The target was a DUF4926 domain-containing protein from Methylobacterium, possibly a single domain of the full protein. Its binding site spread across several strands and their neighbouring loops, mixing nonpolar side chains with acidic ones. The binder was an antibody Fv, and numbering here runs sequentially along each chain shown. Every structure described, and every gain, loss or lack of change in binding, was computed rather than measured.

Target sequence: MSVVAAFARSSPGSPAEIRELDLVRLAVPVRSDAGQDVPAGAVGTVVGIWAGGSGFEVEFSEPFEALATVRSREISDHQPFHG

Starting design: VH: QVQLVQSGAEVKKPGASVKVSCKASGYTFTGPFIHWVRQAPGQGLEWMGRIIFDKGITKYAPRLQDRVTMTRDTSTSTVYMELSSLRSEDTAVYYCARLTFGDNSTMRVWGQGTTVTVSS VL: DVVMTQSPLSLPVTLGQPASISCKSSQSLLLFGKENMLNWFQQRPGQSPRRLIYKASNRLSGVPDRFSGSGSGTDFTLKISRVEAEDVGVYYCMQSYQLSRTFGQGTRLEIK

The two are predicted to dock like this:
């Protein structure tokens, strides 16, 4: 029975889990929905999470405003929402 | 060169609604973040909200959330801000703007402003 | 809500002299121990605002180098090393830490 990996992310609120409004930093460049290249190291806010928690909609404002789909493997760091 | 051109001045009575347009030109892409900021006479800037043009995703200032609606028309590169249940305190110049755009001087864009006067 | 508080609200300056404007936030604007999400805007009389500074200290292209921003966390400063006649206007700080932006009250700079 090999179901262990799928359930590793089933526990809401775990320290490793990225949630809406969390801040994330890119590990690699990501192409925005509008075709901009968002550089590695850019910081953005998670504004949507895809089913299963493997993909995120992220809103960036610096160096420029962008909305991008970001996969968990493309994230180098995250900071929980405070408030 | 990117420009934001707003609709003309409006005079409204309390309790009415106003809808201000903001048309983008000179874009090579169709996905800007458009913010709305207002300024009452002799007062400072107040952020009202923003719309992400490509997706129509909005975020509103909590104080205005119940009265403001932002929409867009992708075919005309236009965004709209509608404010309902107008009060005299809503008398202001309303700007559309790209507030937090990066280090590109050709993309420094605020609309010219739209004066909305609410008087009985 | 992040409250942004500017001082002074009115700043008369002699031409050629320095000017300094303070902005304080009700919470830290520092992300990941490195990046302060604080912007400075200038509004000249009769004009739309323009952004001068992002991330507390980075000048936008075309902004004169007499403008500089500094500070971190909750305390920020905009300095003009030598005020020129074209610098007359109102200066606003704005936080971009939260999706819901907030401005300071503004500081009116005038030549005395």
């Amino acid at each position: 029975m090999s179901v262990v990996a799928a359930f590793a992310r089933s526990s809401p609120g775990s320290p490793a889990e990225i949630r809406e409004l969390d801040l994330v930093r890119l590990a690699v460049p990501v192409r925005s929905d509008a075709g901009q290249d968002v550089p590695a190291g850019a910081v953005g806010t998670v504004v949507g999470i895809w089913a299963g928690g493997s993909g995120f909609e992220v809103e960036f404002s610096e160096p420029f405003e962008a909305l991008a789909t970001v996969r968990s493997r493309e994230i180098s760091d995250h900071q929980p929402f405070h408030g | 060169q990117v420009q934001l051109v707003q609709s003309g001045a409006e005079v409204k009575k309390p309790g009415a609604s106003v809808k201000v347009s903001c048309k983008a030109s000179g874009y090579t892409f169709t996905g800007p973040f458009i913010h709305w900021v207002r300024q009452a006479p002799g007062q400072g800037l107040e952020w009202m909200g923003r719309i992400i043009f490509d997706k129509g995703i909005t975020k509103y200032a909590p104080r205005l959330q119940d009265r403001v609606t932002m929409t867009r028309d992708t075919s005309t590169s236009t965004v709209y801000m509608e404010l309902s249940s107008l009060r005299s305190e809503d008398t202001a110049v309303y700007y559309c703007a790209r507030l937090t755009f990066g280090d590109n001087s050709t993309m420094r864009v605020w609309g010219q402003g739209t004066t909305v006067t609410v008087s009985s | 809500d992040v409250v942004m508080t500017q001082s002074p609200l009115s700043l008369p300056v002699t031409l050629g002299q320095p000017a300094s404007i303070s902005c304080k936030s009700s919470q830290s604007l520092l992300l990941f121990g490195k990046e302060n999400m604080l912007n400075w805007f200038q509004q000249r009389p009769g004009q739309s605002p323009r952004r001068l500074i992002y991330k507390a200290s980075n000048r936008l292209s075309g902004v004169p180098d007499r403008f500089s921003g500094s500070g971190s966390g909750t305390d920020f400063t905009l300095k003009i090393s030598r005020v020129e006649a074209e610098d007359v206007g109102v200066y606003y700080c704005m936080q971009s830490y939260q999706l819901s932006r907030t401005f300071g009250q503004g500081t009116r700079l005038e030549i005395k």

In the starting model, the heavy chain mainly faced target D33 and the stretch from E59 to L67. The light chain covered a strand surface including target L23, V43 and Q79, and also reached target E59 and E62. Each variant was built on the running best and compared with it, beginning with this design.

With heavy-chain H35Y, predicted binding dropped. The histidine, in CDR-H1, had formed a hydrogen bond to target E65. The tyrosine variant could not be placed reliably, so its contacts were unknown, but the longer side chain may have been unable to meet the glutamate from the same position. The starting design remained the running best.

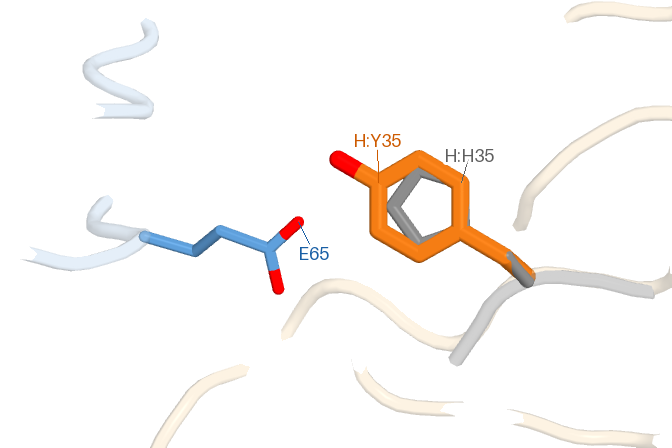
Heavy-chain H35Y is overlaid on the earlier pose beside target E65, with the old side chain gray, the new one orange and the target blue. The close-ups each come from a single predicted structure, whose polar contacts are dashed; only those that persist from model to model count as bonds in the text.

After heavy-chain L99N and light-chain Y97L, the binder was predicted to bind far more tightly. In CDR-H3, the asparagine only grazed target E65, as the leucine had. In CDR-L3, the tyrosine had rested on target L23 and hydrogen-bonded to Q79, whereas its replacement made no lasting contact.

The new interactions lay elsewhere in CDR-H3. Heavy-chain F101 settled against target Q36, heavy-chain N104 formed a backbone-to-backbone hydrogen bond with target P63, and heavy-chain T106 hydrogen-bonded to target E65. Meanwhile, heavy-chain T100 let go of target E65, and light-chain R51 lost its salt bridge to target E62. The benefit may have come from a rearranged loop, though neither mutation could be credited alone. Both were carried forward.

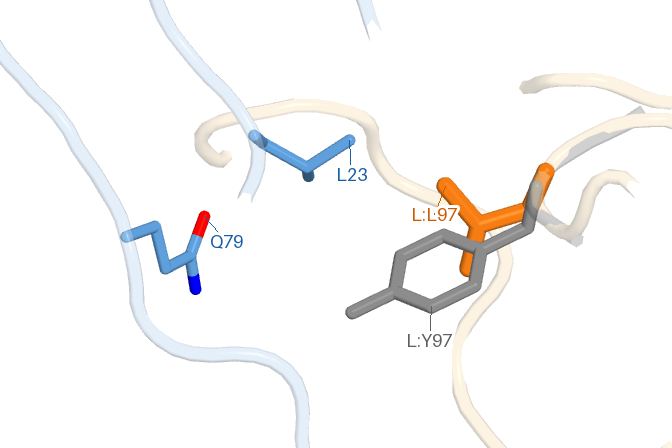
Light-chain Y97L is shown with target L23 and Q79.

When heavy-chain N99L and light-chain F32L were made together, computed binding went down. In CDR-L1, the leucine still lay against target R25, D77, H78 and Q79 and made a backbone hydrogen bond to Q79, but it missed target L23 and V43, which the phenylalanine had reached. The restored heavy-chain L99 had no stable contact.

The recently gained interactions of heavy-chain F101, N104 and T106 also disappeared. The hydrogen bond from heavy-chain T100 and the salt bridge from light-chain R51 returned, and light-chain E35 paired with target R25. This reversal suggested that heavy-chain position 99 influenced the shape of CDR-H3, although either mutation could have caused the drop. Neither was kept.

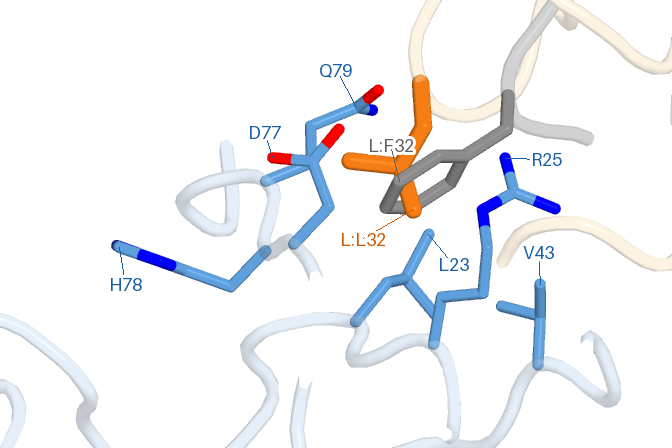
Light-chain F32L is shown among target L23, R25, V43, D77, H78 and Q79.

With heavy-chain G102V in place, the modelled binder bound the target less well. Glycine and valine alike only brushed target F64, so the contacts did not explain the result. Glycine allows backbone angles that a branched residue resists, and CDR-H3 may have needed that freedom. The glycine stayed.

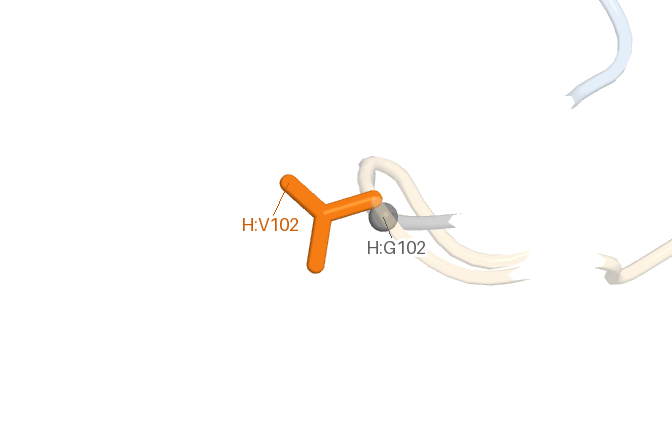
Heavy-chain G102V is shown with no target residue close enough to be drawn.

Given heavy-chain G102W and light-chain F32W, predicted binding fell steeply. The glycine had hardly met target F64, while the phenylalanine had been surrounded by target L23, R25, V43 and D77 through Q79. No dependable structure emerged for the variant. A bulky indole could have strained CDR-H3, overfilled the space around CDR-L1, or both. The running best was unchanged.

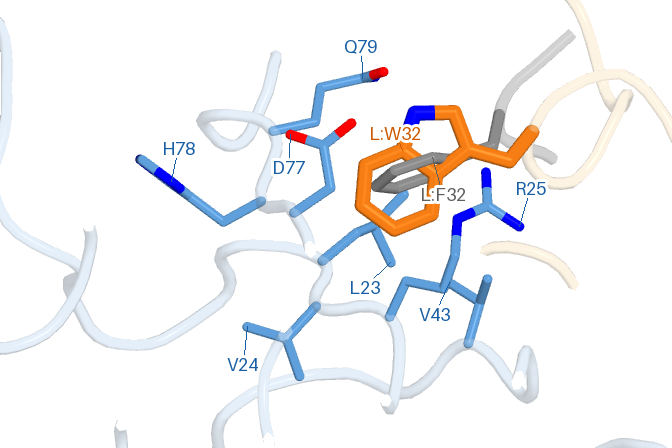
Light-chain F32W is shown among target L23, V24, R25, V43, D77, H78 and Q79.

After light-chain F32N, the binder was expected to bind far more loosely. This mutation isolated the CDR-L1 position, exchanging a broad aromatic ring for a short polar amide. The new arrangement was too uncertain to interpret, but asparagine probably could not replace the ring's packing against target L23, V43 and their neighbours. Burying an amide is also costly unless it finds hydrogen-bond partners. The phenylalanine was retained.

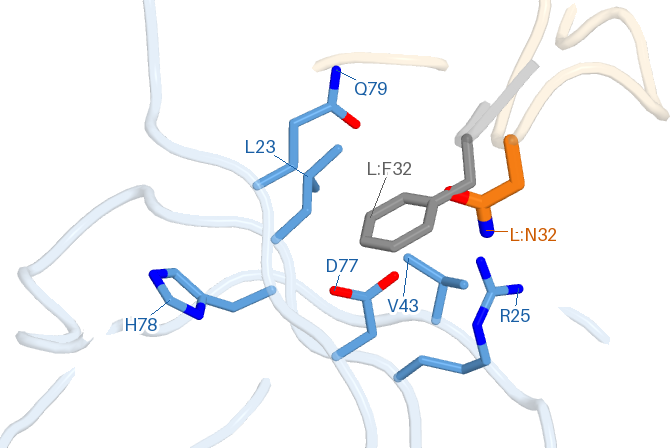
Light-chain F32N is overlaid on the earlier pose among target L23, R25, V43, D77, H78 and Q79.

When heavy-chain R50P was introduced, computed binding went down sharply. The arginine, in CDR-H2, had formed a salt bridge with target E59, and the proline variant had no trustworthy placement. Proline removes the positive charge and also constrains the backbone, so both lost attraction and local distortion may have contributed. The mutation was set aside.

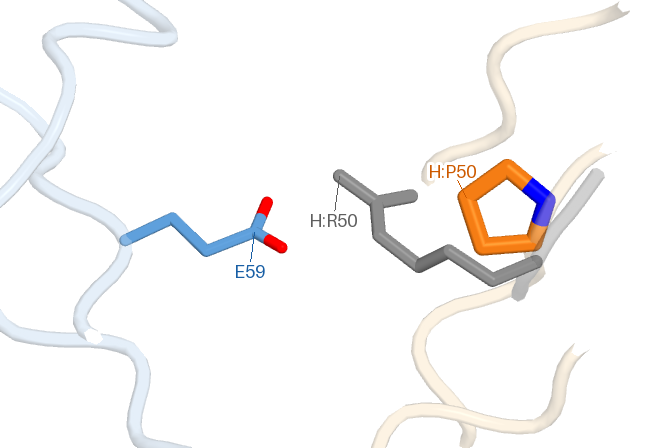
Heavy-chain R50P is overlaid on the earlier pose beside target E59.

With heavy-chain T106F in place, the modelled binder bound the target better. This CDR-H3 threonine had both touched target E65 and hydrogen-bonded to it, and the phenylalanine kept only the packing. Heavy-chain F101 also left target Q36, and light-chain R101 lost a salt bridge to target E65. The contacts alone therefore did not account for the gain, though a ring might cover the glutamate's nonpolar stem more fully. This variant became the running best.

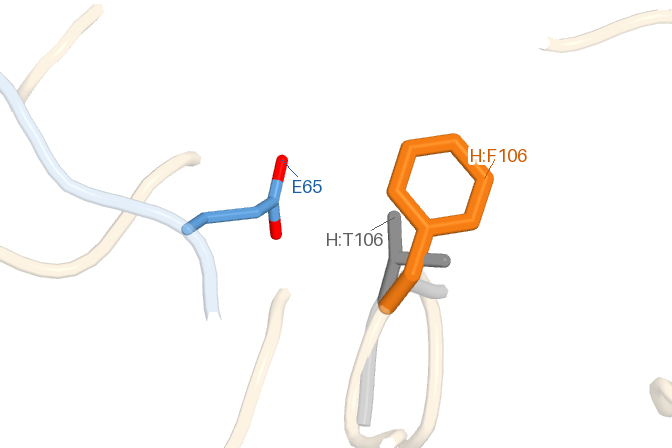
Heavy-chain T106F is shown beside target E65, with the earlier binder overlaid on the variant's pose.

With light-chain L30Y and F32K, both in CDR-L1, predicted binding dropped. The leucine had skimmed target Q79, and the tyrosine found no consistent partner. The lysine made a salt bridge with target D77 and a backbone hydrogen bond to target R25, but gave up the phenylalanine's broad packing and its backbone hydrogen bond to target Q79. The new charge pair seemed a poor exchange for a well-seated ring, although the tyrosine could have shared the blame. Neither mutation was carried forward.

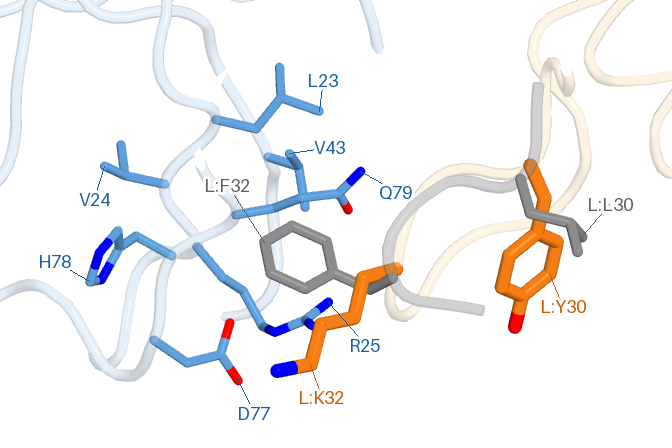
Light-chain F32K and L30Y are shown with target L23, V24, R25, V43, D77, H78 and Q79.

After heavy-chain G31L, the binder was predicted to bind about as before. The CDR-H1 glycine had made no regular contact, and the leucine only just reached target A34. A larger nonpolar side chain apparently offered little when so little of it met the target. The running best stood.

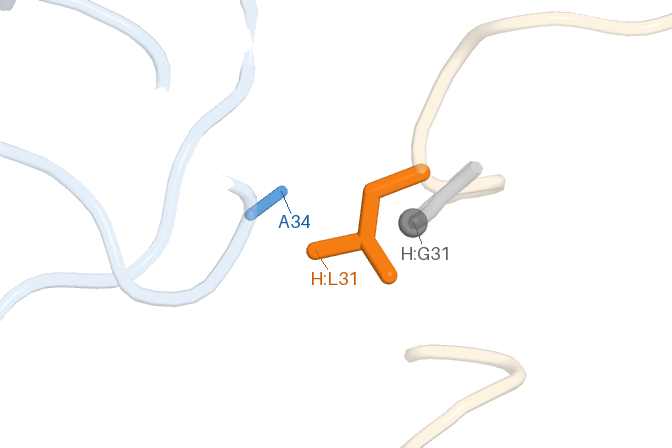
Heavy-chain G31L is shown beside target A34.

When light-chain L31V was made, computed binding went up. Both residues sat against target L23 and V43, so no new contact explained the gain. Valine is shorter and branches closer to the backbone, which may have steadied CDR-L1 or fitted this nonpolar patch more comfortably beside light-chain F32. The mutation joined the running best.

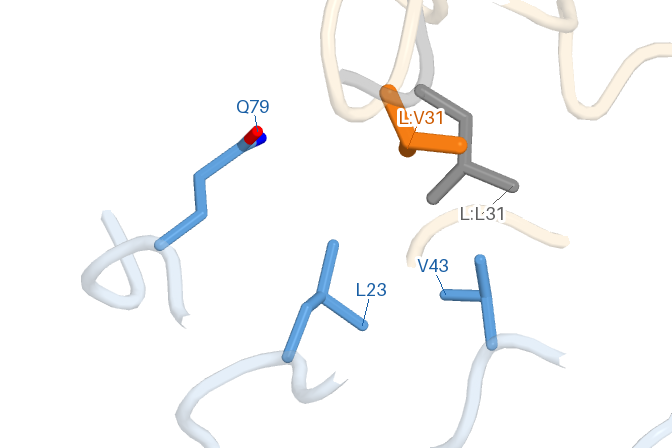
Light-chain L31V is shown with target L23, V43 and Q79.

With heavy-chain I57L in place, the modelled binder bound about equally well. Each isomer made only glancing contact with target L67 from CDR-H2. Elsewhere, light-chain L97 came to rest on target L23, without evident benefit. Moving a branch point at the edge of the interface seemed to matter little, and the isoleucine stayed.

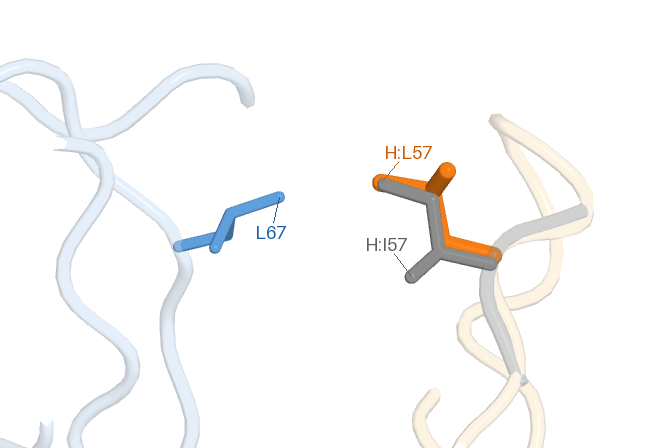
Heavy-chain I57L is shown beside target L67.

Given heavy-chain R50D and light-chain L97F, predicted binding fell a long way. The arginine's salt bridge to target E59 gave way to a negative charge close to target E59 and E65. In CDR-L3, the phenylalanine pressed against target L23, where the leucine had only brushed target L23 and T45. Heavy-chain K59 gained packing and a salt bridge with target E59, while light-chain R101 lost its hydrogen bond to target S61.

Lost attraction and added repulsion were the likeliest causes, consistent with the earlier proline substitution, but this pair did not isolate them. Both mutations were discarded.

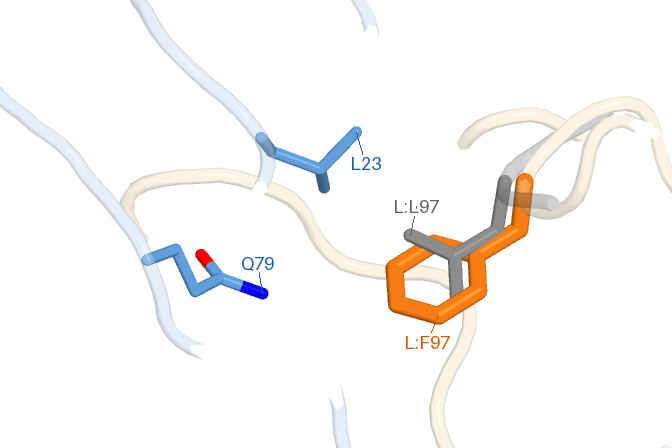
Light-chain L97F is shown with target L23 and Q79.

After light-chain Y54N, the binder was expected to bind much as it had. This framework tyrosine had scarcely reached target E62, whereas the asparagine lay against it and formed a hydrogen bond. Polar groups must shed water to pair with each other, which may explain why the added bond brought no clear advantage. The running best kept its tyrosine.

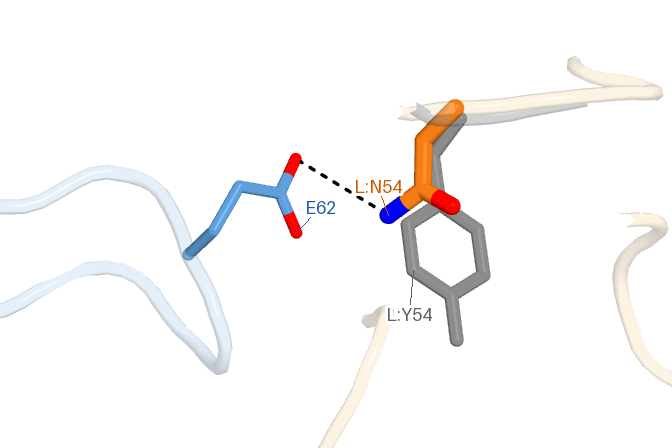
Light-chain Y54N is shown beside target E62.

When heavy-chain F33K was introduced, computed binding went down steeply. The CDR-H1 ring had lain across target E59, E65 and A66. The lysine still touched both glutamates and added a salt bridge to target E59 and a hydrogen bond to target S61, while heavy-chain N99 gained a hydrogen bond to target E65.

However, the contact with target A66 vanished, as did the hydrogen bond from heavy-chain H35 to target E65, the backbone bond from heavy-chain N104 to target P63, and the packing of heavy-chain F106 on target E65. The ring probably supported its neighbours in a way that a flexible, charged side chain could not, even on an acidic surface. The mutation was not kept.

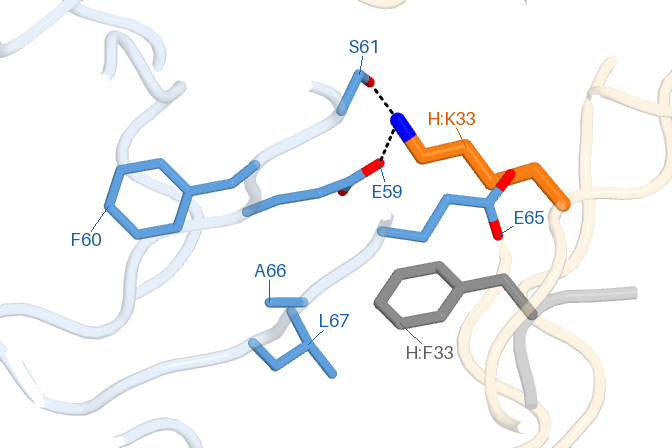
Heavy-chain F33K is shown among target E59, F60, S61, E65, A66 and L67.

The best design overall carried heavy-chain L99N and T106F with light-chain L31V and Y97L. It was predicted to bind far better than the start, and its interface was modelled with confidence.

Final design: VH: QVQLVQSGAEVKKPGASVKVSCKASGYTFTGPFIHWVRQAPGQGLEWMGRIIFDKGITKYAPRLQDRVTMTRDTSTSTVYMELSSLRSEDTAVYYCARNTFGDNSFMRVWGQGTTVTVSS VL: DVVMTQSPLSLPVTLGQPASISCKSSQSLLVFGKENMLNWFQQRPGQSPRRLIYKASNRLSGVPDRFSGSGSGTDFTLKISRVEAEDVGVYYCMQSLQLSRTFGQGTRLEIK

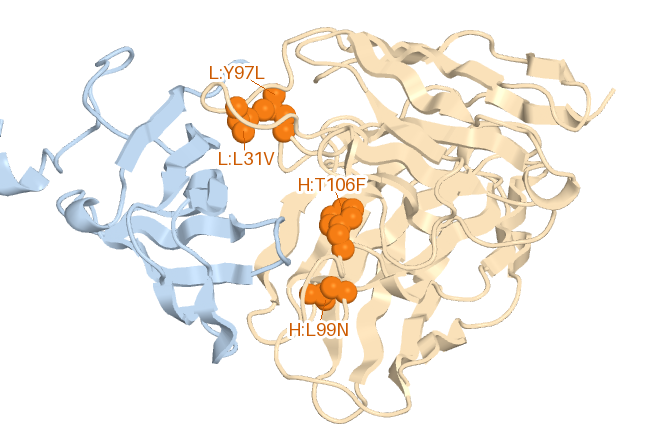
The whole final complex is shown with the target pale blue, the binder pale orange and the side chains that differ from the start as orange spheres.

On the target's acidic stretch, the predictions favored a mixture of well-placed polar partners and aromatic rings. Heavy-chain R50 supplied a positive charge for target E59, heavy-chain H35 hydrogen-bonded to target E65, and heavy-chain F33 and F106 provided packing. On the strand surface around target L23 and V43, they favored a compact valine at light-chain position 31 beside a phenylalanine at light-chain position 32. They also preferred some residues with little direct contact, namely heavy-chain G102 and the pairing of heavy-chain N99 with light-chain L97, perhaps because these shaped the loops.

The predictions argued against proline or an acidic residue at heavy-chain position 50, tyrosine at heavy-chain position 35, and added bulk at heavy-chain position 102. Changes at light points of contact, heavy-chain positions 31 and 57 and light-chain position 54, made little difference. Every variant that replaced heavy-chain F33 or light-chain F32 was predicted to bind more weakly, even when the replacement formed a new salt bridge.